Designing a minibinder for a SnoaL-like protein

The target is a SnoaL-like domain-containing protein from Bacteroidota.

Target sequence: MNITDIATAFSNGAFAATYPYLSDQVVWIVVGEKTYAGKTAVTKQCEQVQIYFESVQTDFKTIQIITEAHKVVISGTAAFSKEGQLISFISACDIYEFNARQQLEKITSYCIPEKGI

Starting binder sequence: SVTVLDVIKFYLIFFPGRPAKEIYEDLKERFGDDAVKEFLRENGAKKKLQNMTTEELKEVVKQAEANQ

A model of the two together, with the target as the first chain:
């Protein structure tokens, strides 16, 4: 997987595919919410998010992908529903920074929750 | 249908730094204050949602899931 593929998998909740590419020192910053420091903390959070995804209907939409040097920026949305009714909707921008060995070293997520329109 | 529990779980997973007061305001708008109070009472809450810590709210969710 190239760095764009790794970042896309993470943004779309295909977390397990990304685990081989996580630096041991990876940091996931959810701005204004929480920071997950280290591979163990990041993968633990990914597993909790995955459990939630499996409990509801999810619809991910990628809007833009920008790849430059060792960085990938992905903007998109995630809609979560149950029995055809919207639980909530997230607009997100995720910034992925890779080290020289193409391992994911830093993830910065800007997330805005909205009720569906 | 989407329930009070569904929305609380959403916040706890994706927005864990969000104060319970903000979660309460969203729930009140969606379901009305009476439905939120009933959910809390049914699931062992000892205080109003807006006064809970994240850990206290997680315990209410755990009880609600056990009651299903």
């Amino acid at each position: 997987m190239n760095i764009t593929d790794i970042a896309t998998a993470f943004s779309n909740g295909a977390f397990a595919a990304t685990y081989p590419y996580l630096s041991d020192q990876v940091v996931w910053i959810v701005v204004g919410e929480k920071t997950y420091a280290g591979k163990t903390a990041v993968t633990k959070q990914c597993e909790q998010v995955q459990i939630y995804f499996e409990s509801v209907q999810t619809d991910f939409k990628t809007i833009q992908i920008i790849t430059e040097a060792h960085k990938v920026v992905i903007s998109g949305t995630a809609a979560f529903s149950k029995e055809g009714q919207l639980i909530s909707f997230i607009s997100a921008c995720d910034i992925y920074e890779f080290n020289a060995r193409q391992q994911l070293e830093k993830i910065t997520s800007y997330c805005i929750p909205e009720k569906g329109i | 249908s989407v329930t009070v529990l569904d929305v609380i779980k959403f916040y706890l997973i994706f927005f864990p730094g969000r104060p319970a007061k903000e979660i309460y305001e969203d729930l009140k708008e969606r379901f009305g204050d009476d439905a939120v109070k009933e959910f809390l009472r049914e699931n062992g809450a000892k205080k109003k949602l807006q006064n809970m810590t994240t850990e206290e709210l997680k315990e209410v969710v755990k009880q609600a899931e056990a009651n299903q």

All structures and binding effects here are inferred by computation, not observed in experiments.

Q: What does K9L/F10P/E59K do to predicted binding?

A: It strengthens it, and this design becomes the parent sequence. In the binder's first helix, L9 keeps lysine's contact with target Y52, while P10 trades phenylalanine's contacts with target F80, I90 and P113 for Y52 and I87, retaining S88. Position 59, in the fourth helix, stays off the interface. An uncharged leucine and a compact proline may suit the aromatic Y52, but no mutation can take sole credit.

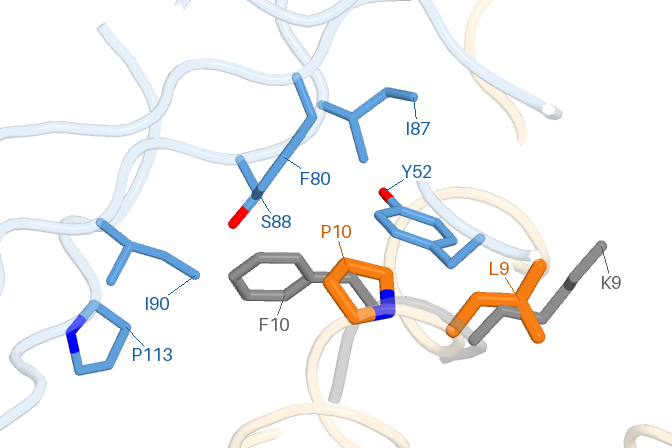
F10P and K9L near target Y52, I87 and S88, with old side chains gray, new ones orange and target residues blue. The close-ups each come from a single predicted structure, whose polar contacts are dashed; the text counts only contacts that most of the models share.

Q: What does E25Q do to predicted affinity for the target?

A: It leaves it about the same, and the parent stays. Neither side chain at this second-helix position makes steady contact with the target, which probably explains why the charge matters little.

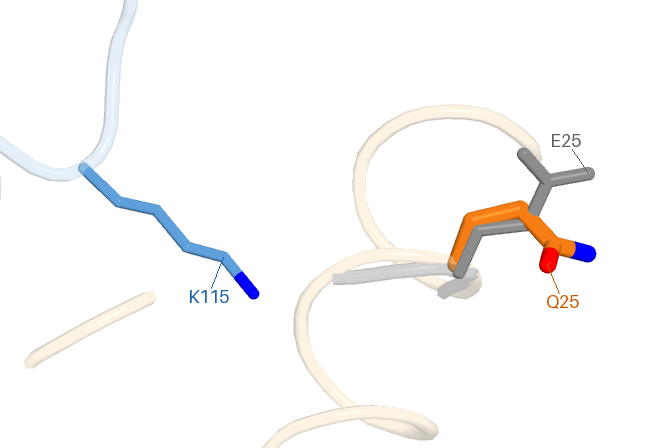
E25Q, shown with target K115.

Q: Is predicted binding gained or reduced with F14L?

A: Gained, and F14L joins the parent. In the first helix, F14 lies against a hydrophobic patch of target V49, Y52, F53, F80 and I90. L14 keeps only V49 and F80, and binder P10 loses target I87 and S88. Lost contacts do not explain a gain, though a smaller, flexible side chain may fit more comfortably.

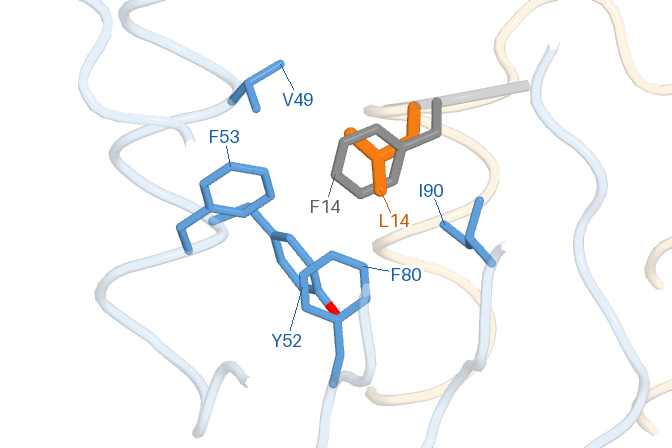
F14L among target V49, Y52, F53, F80 and I90.

Q: Does P10F/L14F/F15M push predicted affinity up or down?

A: Down, so the parent is kept. The restored phenylalanines reach more of the target, including F80 and I90 from position 10 and F53 from position 14. In the following loop, M15 keeps target E33 and P113 but gives up I90 and C111. Reversing the helpful F14L may account for part of the loss.

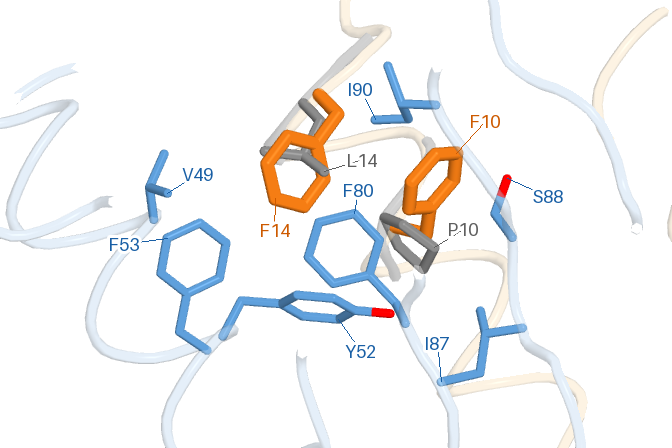
L14F and P10F near target Y52, F53, F80 and I90.

Q: What does D6P/F15R/R30K do to predicted binding?

A: It weakens it greatly, leaving no reliable bound structure. In the parent, first-helix D6 forms a salt bridge with target K82, F15 meets a largely nonpolar surface, and second-helix R30 hydrogen-bonds to the backbone of target I87. Proline cannot form that bridge and arginine brings charge to that surface, but the effects cannot be separated.

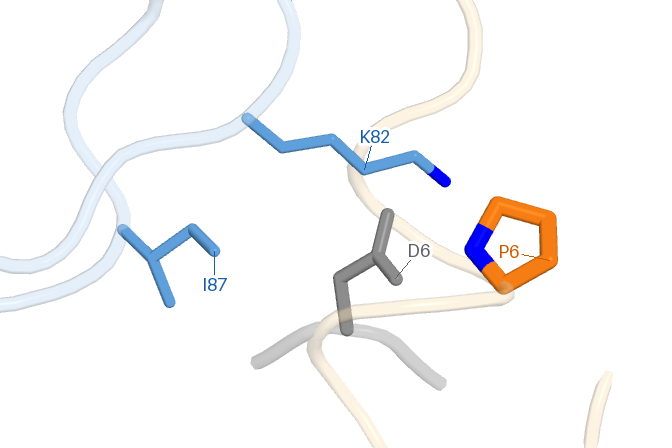
D6P laid onto the earlier design's pose, with target K82 and I87.

Q: How does D6E affect predicted affinity for the target?

A: It reduces it. E6 rests against target K82 and forms the salt bridge just as D6 does, so the contacts leave the loss unexplained. The shorter aspartate may hold the charge in a better position, and it stays.

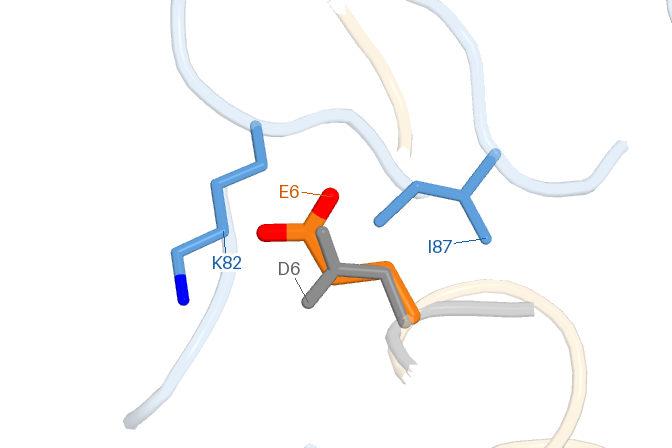
D6E beside target K82 and I87.

Q: Is predicted binding gained or reduced with V2A?

A: Reduced, so valine stays. In the binder's N-terminal loop, A2 preserves the backbone hydrogen bond and packing with target Q85 but no longer reaches target I87. Valine's branches probably supply useful hydrophobic contact there.

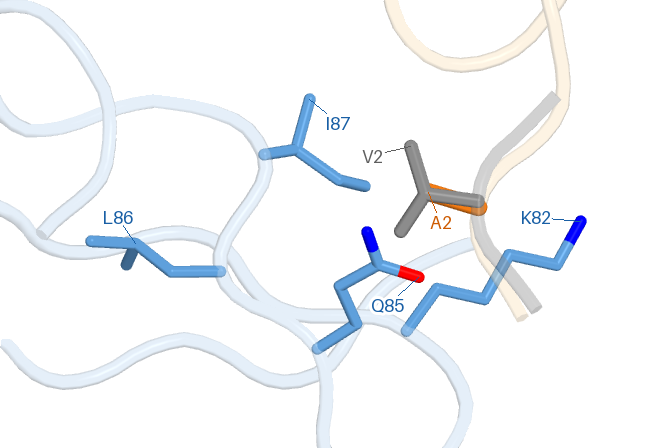
V2A near target K82, Q85, L86 and I87.

Q: Which way does V2H/L14M/P16W push predicted affinity?

A: Far down, with no trustworthy placement on the target. The design replaces the valine against target I87, the leucine against V49 and F80, and the loop proline against K34. The new rings at positions 2 and 16 may be hard to accommodate, though any of the mutations could be responsible.

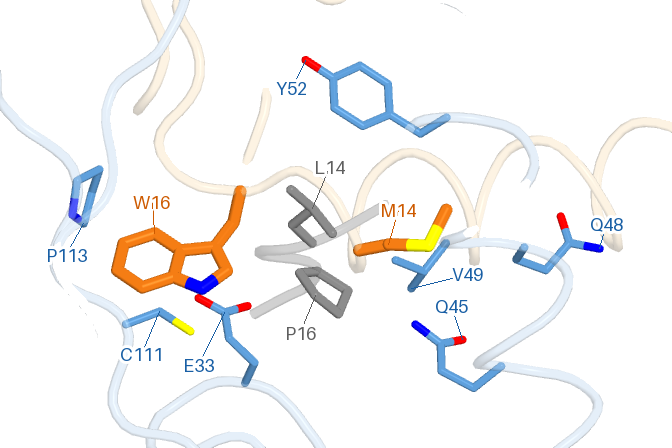
L14M and P16W near target E33, V49, Y52 and P113.

Q: What does R18H do to predicted binding?

A: Nothing notable, and the parent is unchanged. This loop residue loses its salt bridge with target E33 and its contact with P113. H18 keeps the backbone hydrogen bond to E33 and adds another through its side chain, suggesting that the positive charge is dispensable.

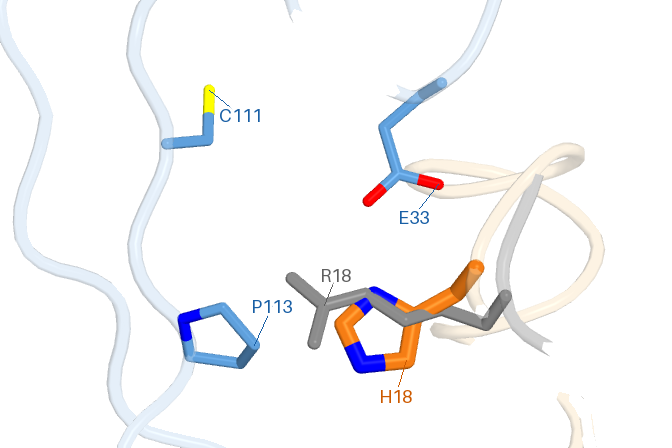
R18H near target E33, C111 and P113.

Q: What does L9F do to predicted affinity for the target?

A: It reduces it. F9 touches target Y52 as leucine does, but binder I13, a helical turn away, loses its own contact with Y52. The larger ring may get in that neighbor's way, and L9 is retained.

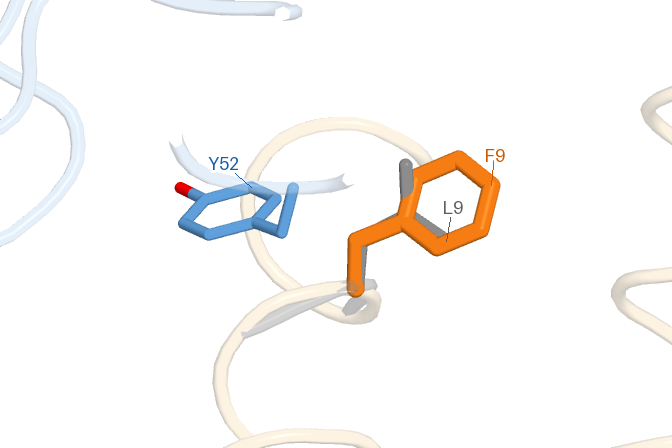
L9F beside target Y52.

Q: Is predicted binding gained or reduced with V2T/L9K/I13K?

A: Greatly reduced. T2 keeps target I87 but exchanges its hold on Q85 for a hydrogen bond to the L86 backbone, while binder S1 loses its bond to target E83. K9 only grazes target Y52, and first-helix K13 gives up V49 while gaining a hydrogen bond to Q48. Charged side chains probably suit V49 and Y52 poorly, although the altered N-terminus could also contribute.

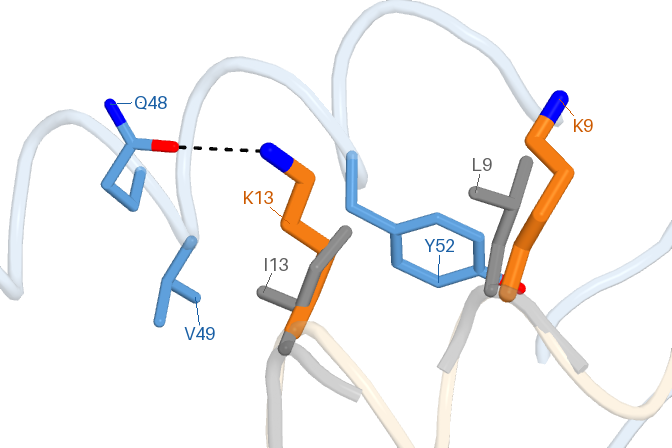
I13K and L9K near target Q48, V49 and Y52.

Q: Does R18S push predicted affinity up or down?

A: Neither, it seems, so R18 remains. Serine drops the salt bridge and the contact with target P113, keeping only the backbone hydrogen bond to target E33. Together with R18H, this suggests that the backbone matters more here than the side chain.

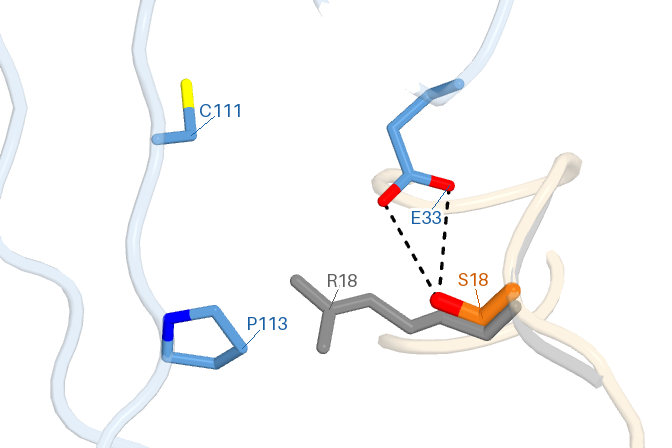
R18S near target E33, C111 and P113.

Q: What does L14W do to predicted binding?

A: It weakens it sharply. Tryptophan adds target F53 and I90 to leucine's V49 and F80, but binder R18 loses its backbone bond to target E33 and its contact with P113. The bulky ring may fit only by displacing the following loop.

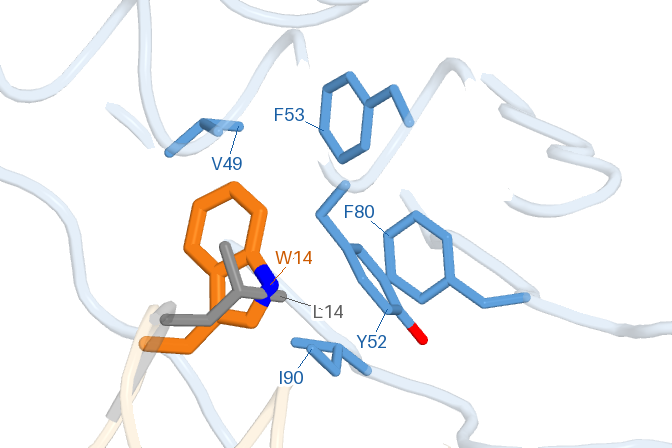
L14W among target V49, Y52, F53, F80 and I90.

Q: How does F15L affect predicted affinity for the target?

A: It raises it, and F15L joins the parent. L15 keeps target E33 and P113 while releasing I90 and C111. Meanwhile binder P10 regains target I87 and S88, and binder L14 reaches F53. Trimming this loop side chain may let the first helix settle closer.

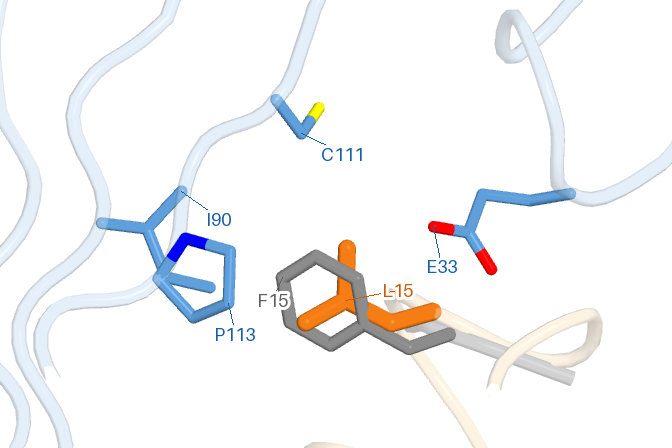
F15L near target E33, I90, C111 and P113.

Q: Is predicted binding gained or reduced with G17L?

A: Reduced by a wide margin. L17 keeps glycine's backbone hydrogen bond to target E33 and also lies against that residue, but binder L14 loses target I90, which it touches in this parent. Glycine allows backbone angles that strain other residues, and this loop may need that freedom.

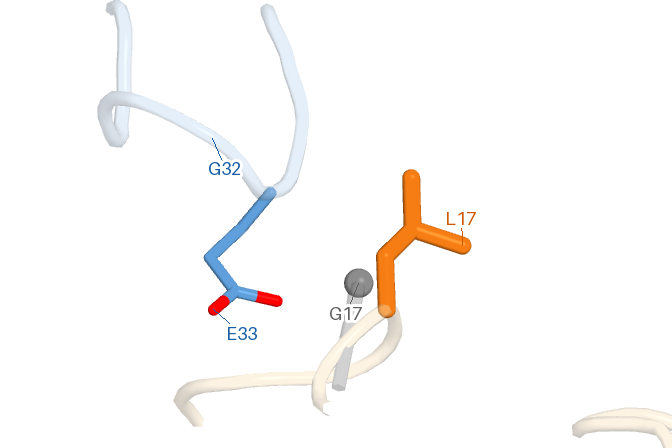
G17L beside target G32 and E33.

Q: Which way does I13L/R18Q/E22K push predicted affinity?

A: Steeply down. L13 keeps isoleucine's contacts with target Q45, V49 and Y52 and adds Q48. Q18 still hydrogen-bonds to target E33 but loses the salt bridge, the P113 contact and a bond to the C111 backbone. Second-helix position 22 stays off the interface. Position 18 tolerates substitutions in an earlier parent, so I13L is a suspect, but the contacts do not settle the cause.

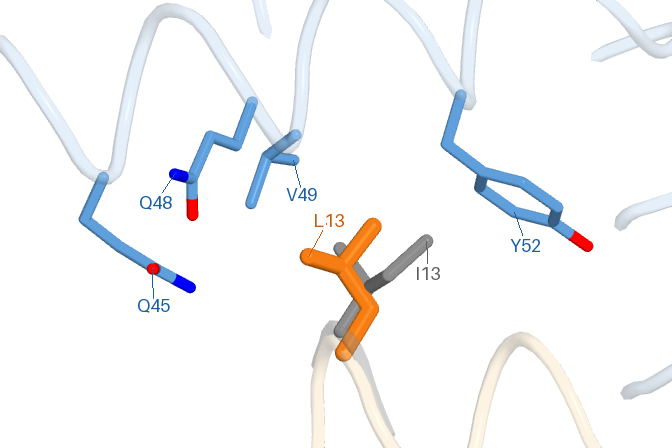
I13L near target Q45, Q48, V49 and Y52.

Q: What does L14F do to predicted binding?

A: It weakens it greatly. With L15 alongside, L14 touches target V49, Y52, F53, F80 and I90, whereas F14 loses V49 and F53. As with tryptophan, a rigid ring seems to fit this patch less well than leucine.

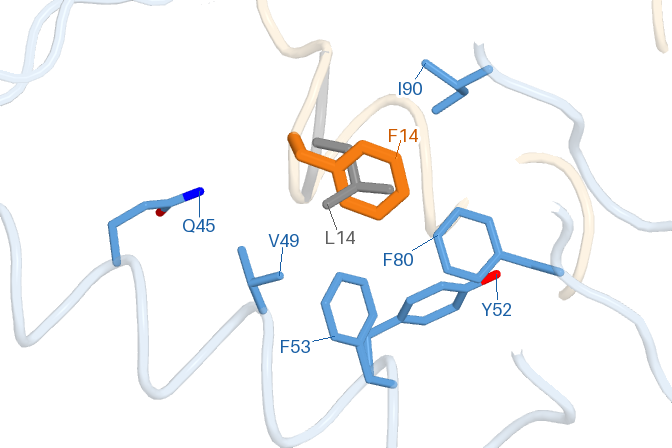
L14F near target V49, Y52, F53, F80 and I90.

Q: What does P16L do to predicted affinity for the target?

A: It reduces it drastically, and no dependable bound structure emerges. P16 sits against target E33 and K34. Its ring restricts the backbone, which probably helps line up the loop's hydrogen bonds to E33 in a way leucine cannot.

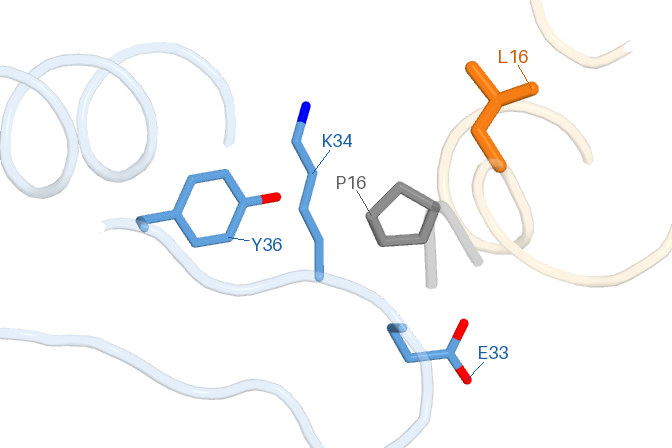
P16L laid onto the earlier design's pose, with target E33, K34 and Y36.

Q: Is predicted binding gained or reduced with P10Y/L15R/R30I?

A: Greatly reduced, so the parent stands. Y10 adds a hydrogen bond to target S88 and contact with I117, and R15 gains a salt bridge with E33. I30 swaps its bond to the target I87 backbone for contact with I117. Binder L14 loses target I90, and binder R18 loses its backbone bond to E33. The larger side chains may unseat the helix and loop, though none is tested alone.

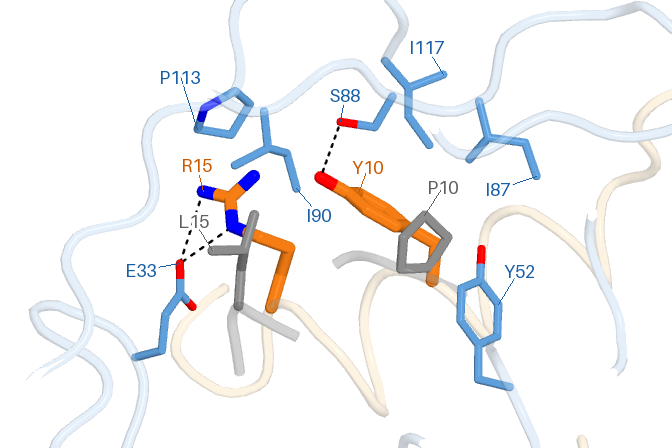
P10Y and L15R near target E33, Y52, S88, P113 and I117.

The best design carries K9L/F10P/F14L/F15L/E59K. It is predicted to bind far better than the starting sequence, with a confidently modelled interface.

Final binder sequence: SVTVLDVILPYLILLPGRPAKEIYEDLKERFGDDAVKEFLRENGAKKKLQNMTTEELKKVVKQAEANQ

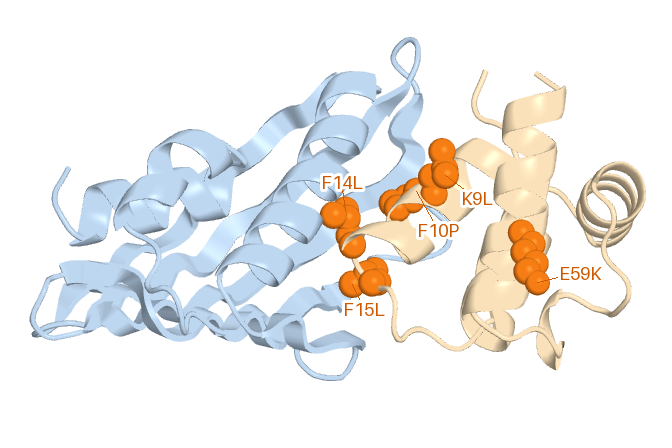
The final complex, with the target pale blue, the binder pale orange and side chains that differ from the start as orange spheres.

The predictions favor moderately sized nonpolar side chains against the target's hydrophobic patch of V49, Y52, F53, F80 and I90. Leucine at binder position 14 sits at its center, supported by L9, P10 and I13, although the evidence for P10 and I13 comes from combined mutations. The binder loop does best with leucine at 15, proline at 16 and glycine at 17, with the backbones of 17 and 18 hydrogen-bonded to target E33. The side chain at 18 can vary, at least as histidine or serine.

At the edges, the predictions favor binder V2 against target I87 and the short, acidic D6 against K82. Binder R30 bonds to the target I87 backbone but is never changed alone. They argue against aromatic rings at binder positions 9, 14 and 15, against replacing P16 or G17 and, more tentatively, against positive charges at 9, 13 and 15. On this target, a comfortable fit appears to matter more than touching additional residues.